# Side-chain swaps in a minibinder against a Tessaracoccus YbjN domain-containing protein

The starting design is a 74-residue minibinder that lays its first helix across a YbjN domain-containing protein from Tessaracoccus, with a loop and a strand alongside.

Target sequence, possibly one domain of the protein: MPDAVAPHPEFADDAATLAPITHERLVATLESMAFDFEEDDGVLTALIEGGHPCWFSITGPNDEEIALNIQARWRPSLDVSNLAQAFQTVNDWNGTQIFPRAITVPDENDNCVFVADFTQDFDRGVTDLQLENAIAVALTTTMNFLEYLNAQFPDALDDDYGFTGDDQPSAQ

Starting binder: RRRRNSLRFAEWLLRFLIANVDFLLPNFGRITLRGYDEDGDDEVVIKIDIDDDTTADELREELEEALDELRRRR

Structure prediction before any mutation:
């Protein structure tokens, strides 16, 4: 398989055309990947393996919609006694990995939560194949990060812990 | 009702990983794929553990075996 990421032949002309990233194209791409997501009031949400919430959006400076953003929250929250270890974990990940960017933030109870953030600029447009690839890279690397956290904090895992709906993490 | 990975997405992702193994190997770690059929009654769990010694050929073989396993259970 020497040309592993060739354009799909049956979509070659459309798949090779640069066009603006848009919400409609993001939805269509997720559907073509058979990725299970929901849209509620314009917000695209999903669960990554292990019950970890994930959000998809198009962002940019000055309210321009030019960049793909994919965020995920590691489902468990850690007691504040883990703060030093949480910072070390984020620093170690970011120092050795390109994607995703790891962040630790407080939850509503001031516990430590981890957030993965993937952002890619498509200011000059994106082909359908490039958009598929970006999403696949984001999901794959985010899954790696979440499994890394599972290994770092094995006592935190609980099938019912923490997830109650629409809490999107904020990197603000 | 429950938002879970479908078996179709799991297959799509395995095909993507197989096609891109050389690009992903430096950042590739443990992957757990859990897929459910359309009714949510059947679950398939595929785990791929990658260590620092894993070669691209070994990873590709593991992913292809995982894809074959997934297809047998669809």

From the binder's helix, F9 sits against target M33, A34, F35 and L139, and W12 against target M33, E132 and A136. Binder L13, F16, L17 and the loop residue F28 follow the target helix from N133 to M143. On the binder's strand, T32 hydrogen-bonds to target E147, and R34 forms a salt bridge with target E49.

All structures and binding effects here are a prediction model's presumably reasonable guesses, not measurements. Each variant is built on the best design so far, called the parent sequence.

## R3P and G29S

Looking at R3P with G29S, the predicted binding verdict is about neutral, so the parent sequence stays. Binder R3 rests on target L47, whereas the proline finds no lasting partner. Binder position 29 goes from grazing target N144 to grazing Q97. The pose shifts, and new packing elsewhere may offset the lost backbone hydrogen bond from binder N27 to target N144.

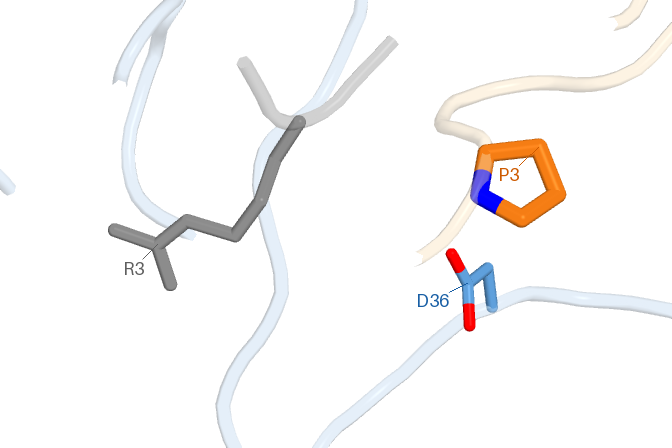
R3P near target D36, with the old binder laid onto the new pose, the old side chain gray, the new one orange and target residues blue. Here and below, any dashes link polar atoms that lie close in one sampled model; the text follows the consensus of the predictions, so the two can differ.

## N20I and F28N

N20I with F28N, compared with the parent sequence, produces looser predicted binding, and both are dropped. Binder N20 has no stable target contact to lose, but F28 lies against target T140. Replacing that ring with a small polar amide is a plausible cost, though the variant cannot be placed reliably and neither swap is tested alone.

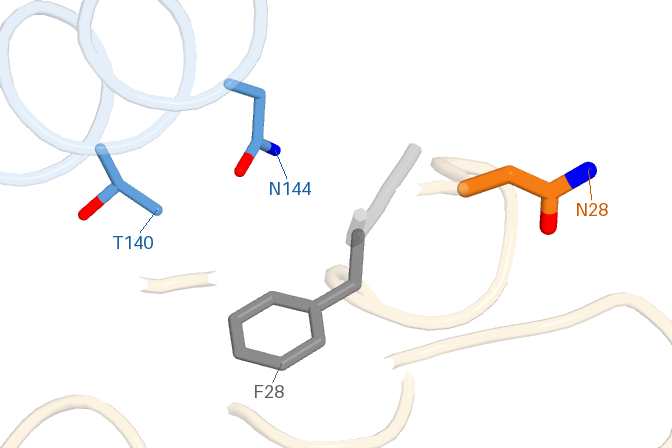
F28N beside target T140 and N144, with the variant laid onto the earlier design's pose.

## F16W

Swapped into the parent sequence, F16W boosts predicted binding to the target. Binder F16 contacts target N133 and A136. In a shifted pose, the tryptophan hydrogen-bonds to N133 and covers target A136, V137 and T140, while binder F28 gains target T141. An indole offers a broader nonpolar face plus an NH donor, which seems to suit this partly polar stretch of helix. F16W is carried forward.

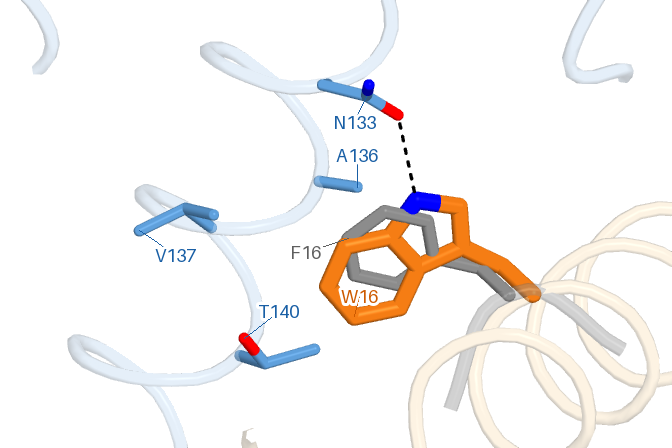
F16W with target N133, A136, V137 and T140.

## L13N and R34Y

What the L13N and R34Y variant does to modelled binding is reduce it, so the parent sequence stands. Binder L13 leans on target T140, while asparagine only skims T140 and M143. At binder position 34, tyrosine stays against target E49 and hydrogen-bonds to target E147, but loses the salt bridge and backbone hydrogen bond to E49. The pose shifts, and either the lost packing or the lost charge could be responsible.

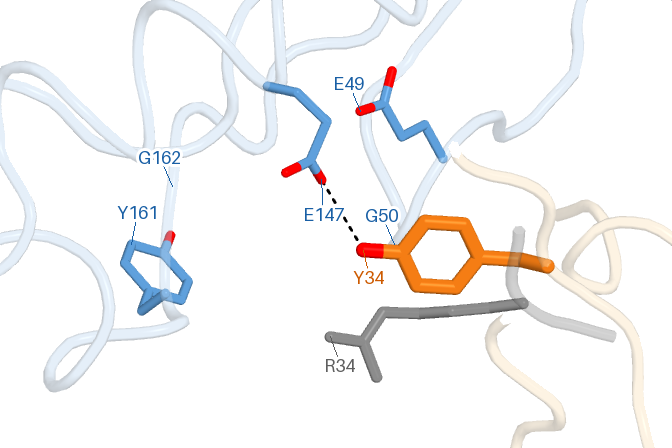
R34Y among target E49, G50, E147 and Y161.

## W12R and F28Y

For W12R with F28Y, the computed binding verdict is strongly unfavorable, and neither is kept. In the parent sequence, binder W12 covers target M33, E132 and A136, and binder F28 covers target T140, T141 and N144. The variant has no dependable pose. Trading an indole for a flexible, charged chain is the more drastic change, but the tyrosine hydroxyl may also contribute.

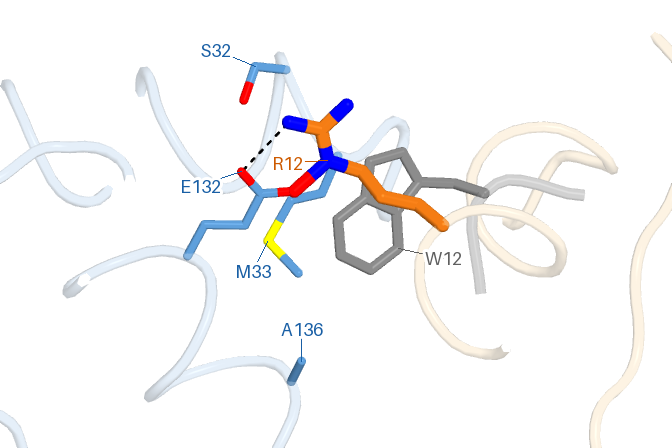
W12R with target S32, M33, E132 and A136.

## R3P and R30A

R3P with R30A, set against the parent sequence, produces tighter predicted binding. Binder R3 only brushes target L47 here, whereas P3 nestles against target D36, F37, E38 and A46 and makes a backbone-to-backbone hydrogen bond with L47. Binder R2 also reaches that leucine. Binder A30 gives up the arginine's salt bridge to target E147 and just grazes target N144.

Proline's rigidity may help the binder's N-terminus settle, but it finds no such seat when paired with G29S, so neither swap earns the credit alone. Both are carried forward.

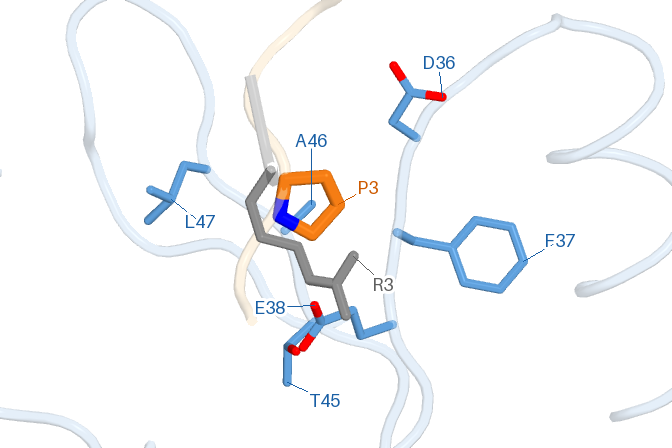
R3P alongside target D36, F37, E38, A46 and L47.

## N5I and R34G

Introduced into the parent sequence, N5I and R34G impair predicted binding and are discarded. Binder I5 turns a glancing contact with target I48 into real packing, but G34 loses the arginine's salt bridges to target E49 and E147. The backbone bond between binder P3 and target L47 also goes. These losses probably outweigh the gain, and glycine may loosen the strand too.

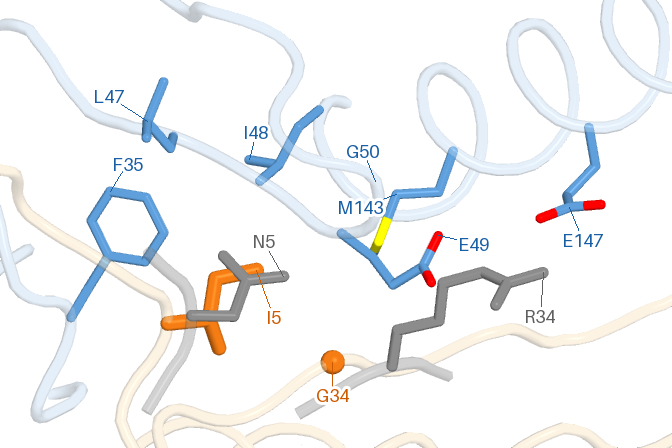
N5I and R34G with target F35, I48, E49 and E147.

## F9I

The expected effect of F9I, relative to the parent sequence, is to reduce binding, so F9 stays. The binder's ring spans target M33, A34, F35, L139 and M143. Isoleucine keeps only F35 of these and meets target I48 and E49 as the pose shifts, while binder R34 loses its salt bridge to E49. The short, branched side chain appears to lack the reach for this site.

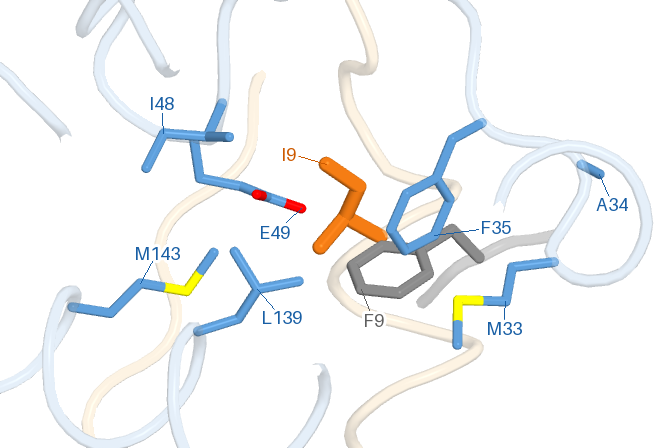
F9I amid target M33, F35, I48, E49, L139 and M143.

## F9M and R34E

Looking at F9M with R34E, the predicted verdict is heavily unfavorable, and the parent sequence is unchanged. No trustworthy pose emerges. Binder R34 normally pairs with target E49 and E147, so a glutamate there would probably be repelled. Methionine also removes the binder's ring from the patch around target F35, and the two effects cannot be separated.

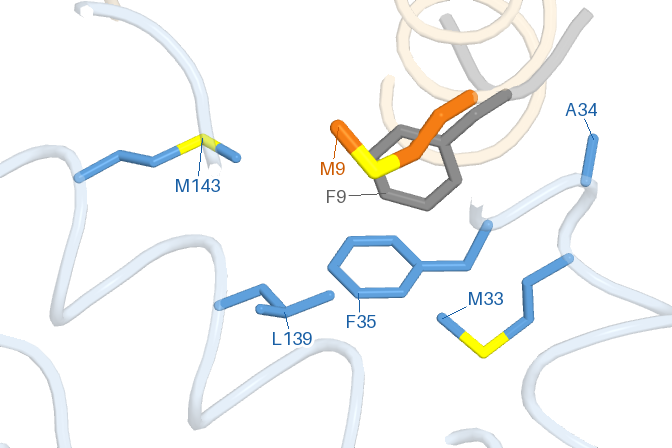
F9M with target M33, A34, F35, L139 and M143.

## W16E and F28A

W16E with F28A produces far looser modelled binding than the parent sequence and is set aside. The variant has no well-defined placement. It loses both the indole that meets target N133, A136 and V137 and the ring over target T140, T141 and N144, which presumably strips much of the cover from that helix.

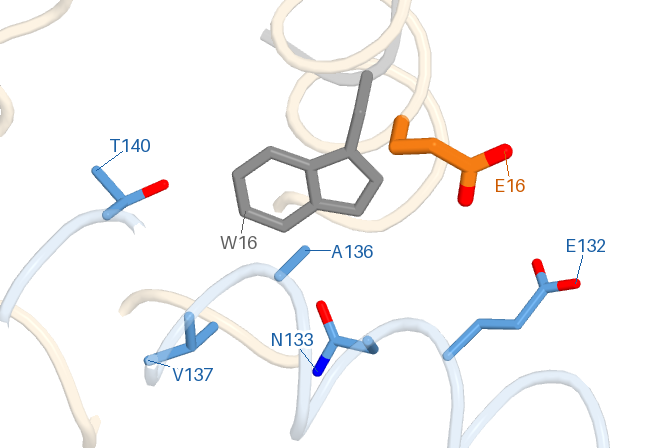
W16E near target E132, N133, A136, V137 and T140.

## R8Q and F9R

Swapped into the parent sequence, R8Q and F9R severely impair predicted binding, and the pair is dropped. Binder R8 only lightly touches target A34 and D36, while F9 fills the patch around target F35. The variant moves a positive charge along the helix and removes a ring. With no reliable pose, the contacts cannot show whether one swap or the combination is at fault.

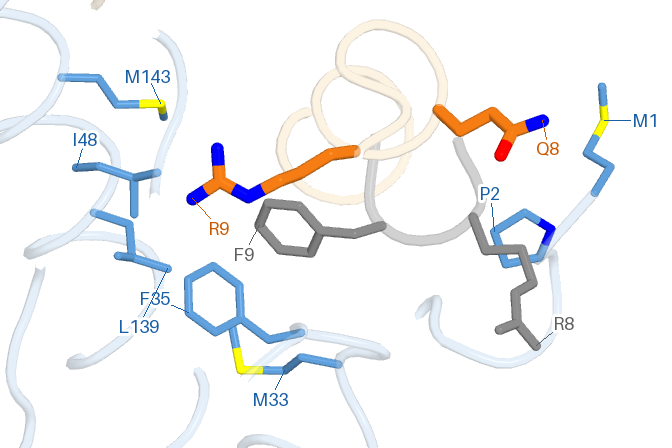
F9R and R8Q with target M33, F35, I48, L139 and M143.

## L13Q

What L13Q does to computed binding is reduce it sharply, so the parent sequence keeps its leucine. Binder L13 only grazes target T140 and M143 at this stage, yet the variant cannot be placed with confidence. Such light contacts do not explain the drop. Leucine may support the binder's own fold, or occupy a sheltered spot where a polar amide is costly.

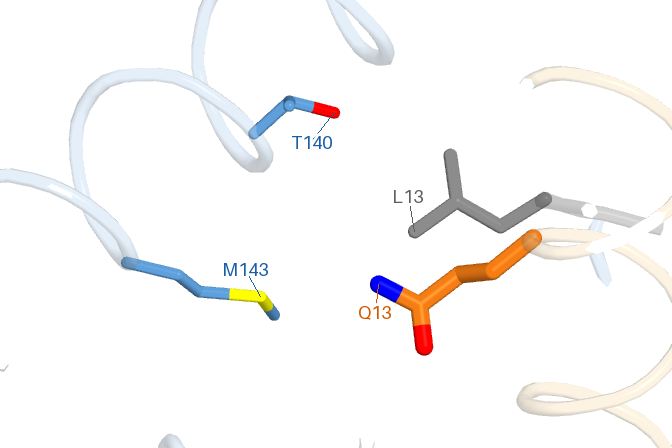
L13Q beside target T140 and M143.

## W16T

For W16T, the predicted binding verdict is strongly unfavorable, and W16 stays. The binder's tryptophan hydrogen-bonds to target N133 and lies over A136 and V137, whereas the variant has no convincing pose. Threonine is probably too short to do either job, and its branching is a poor fit for a helix.

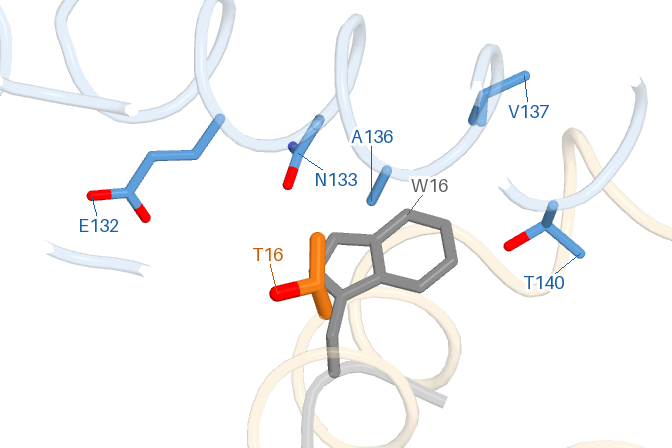
W16T with target E132, N133, A136, V137 and T140.

## R2V and R34N

R2V with R34N produces roughly equivalent predicted binding, so the parent sequence is retained. Binder V2 gives up the arginine's salt bridge to target D166, but contacts target T45, A46 and L47 and makes a backbone hydrogen bond to E38. Binder N34 stays against target E49 without the arginine's salt bridges, while binder K47 picks up one to target E147. These gains may compensate, suggesting that the charge at binder position 34 is replaceable in some settings.

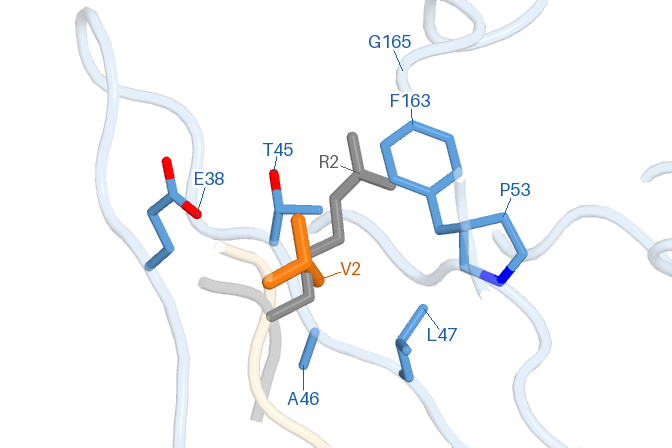
R2V alongside target E38, T45, A46 and L47.

## L13P

Placed in the parent sequence, L13P greatly impairs modelled binding and is rejected. The leucine's contacts with target T140 and M143 are faint, yet the variant has no reliable pose. Proline lacks the backbone NH a helix needs, so it likely distorts the segment carrying binder W12 and W16. Given L13Q, simply losing leucine may matter as well.

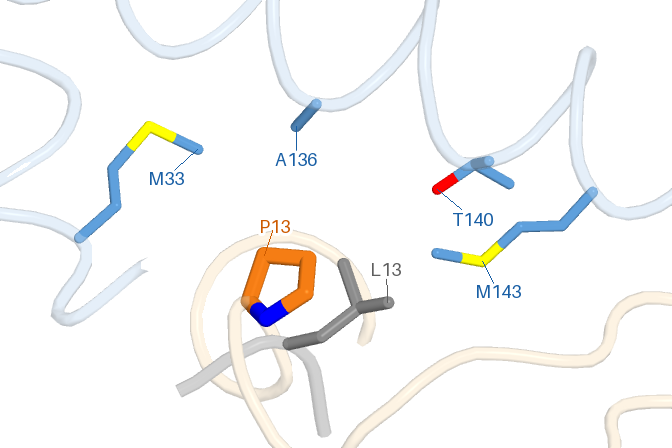
L13P near target M33, A136, T140 and M143.

## W16Q

What W16Q is expected to do, relative to the parent sequence, is cut binding steeply, and it is not kept. Glutamine could in principle hydrogen-bond to target N133, but no dependable pose results. Together with the threonine and glutamate variants, this suggests that a polar group cannot replace the broad ring over target A136 and V137.

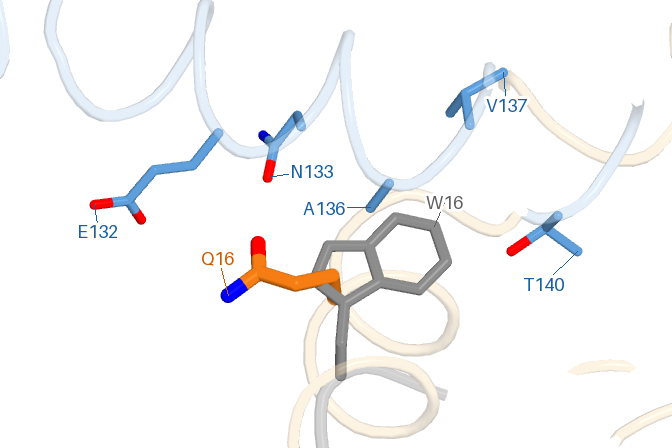
W16Q with target E132, N133, A136, V137 and T140.

## F9M and Y36F

Looking at F9M with Y36F, the computed binding verdict is very unfavorable, so both are dropped. Binder M9 keeps target F35 and M143 but loses M33, A34 and L139. Binder Y36 just brushes target G50, and phenylalanine holds no lasting contact there. Thinner packing at position 9, with no new polar bond from that residue, seems the likelier cause, though the missing hydroxyl may count too.

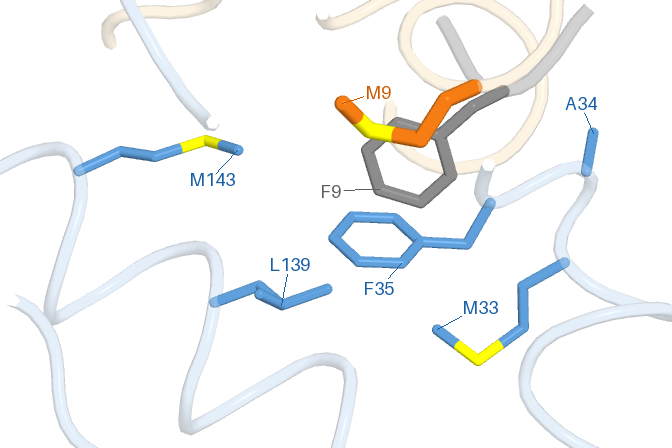
F9M among target M33, A34, F35, L139 and M143.

## F9R and L17A

F9R with L17A, compared with the parent sequence, produces tighter predicted binding, and both are kept. Binder R9 gives up much of the ring's nonpolar contact but still lies on target F35, hydrogen-bonds to the backbone of target A34 and forms a salt bridge with target E49. Binder A17 loses the leucine's faint touch on target T140. The pose shifts, bringing binder R2 onto target Y161 and binder P3 onto target L47 and I48.

F9R fares very badly alongside R8Q, so context matters. The smaller A17 may let the helix settle differently, or binder R8 may be needed, but no variant isolates either idea.

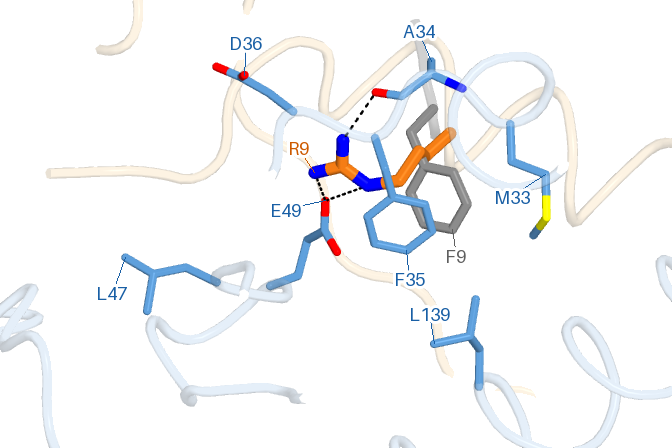
F9R with target M33, A34, F35, D36 and E49.

## The resulting design

The overall best design carries R3P, F9R, F16W, L17A and R30A. It is predicted to bind far better than the start, with a confidently modelled interface.

Final binder: RRPRNSLRRAEWLLRWAIANVDFLLPNFGAITLRGYDEDGDDEVVIKIDIDDDTTADELREELEEALDELRRRR

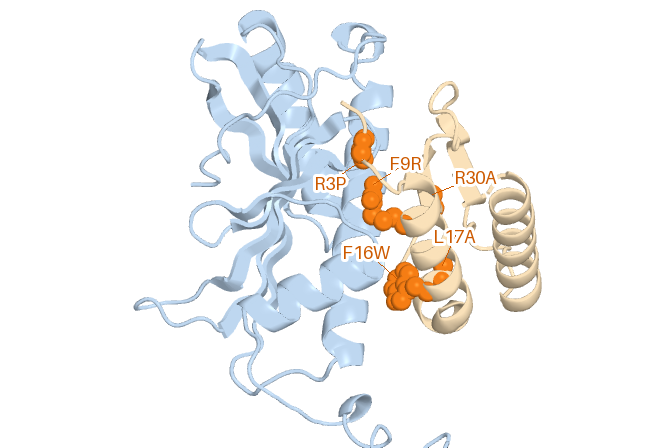
The whole final complex, with the target pale blue, the binder pale orange and side chains that differ from the start as orange spheres.

## What this target wants from a binder

The predictions favor broad nonpolar cover along the target helix from E132 to T141. The clearest case is tryptophan at binder position 16, which combines packing with a hydrogen bond to target N133. Leucine is favored at binder position 13 despite its modest contacts. Binder W12 and F28 also look worth keeping, although they are changed only in paired swaps.

Near target F35, the predictions favor reach at binder position 9: either phenylalanine across the nonpolar patch or, with R8 and A17 present, arginine extending to target E49. They also favor a positive charge near target E49 and E147, usually from binder R34. Binder P3 and A30 help as a pair, ending up against target L47 and I48 and backbone-bonded to target N144, respectively.

The modelled results argue against smaller polar residues at binder position 16, amides or proline at 13, and isoleucine at 9. With less certainty, since the evidence comes from pairs, they also disfavor methionine at 9 and glycine, tyrosine or glutamate at 34. A swap that disappoints beside one partner can still be favored beside another, as both R3P and F9R show.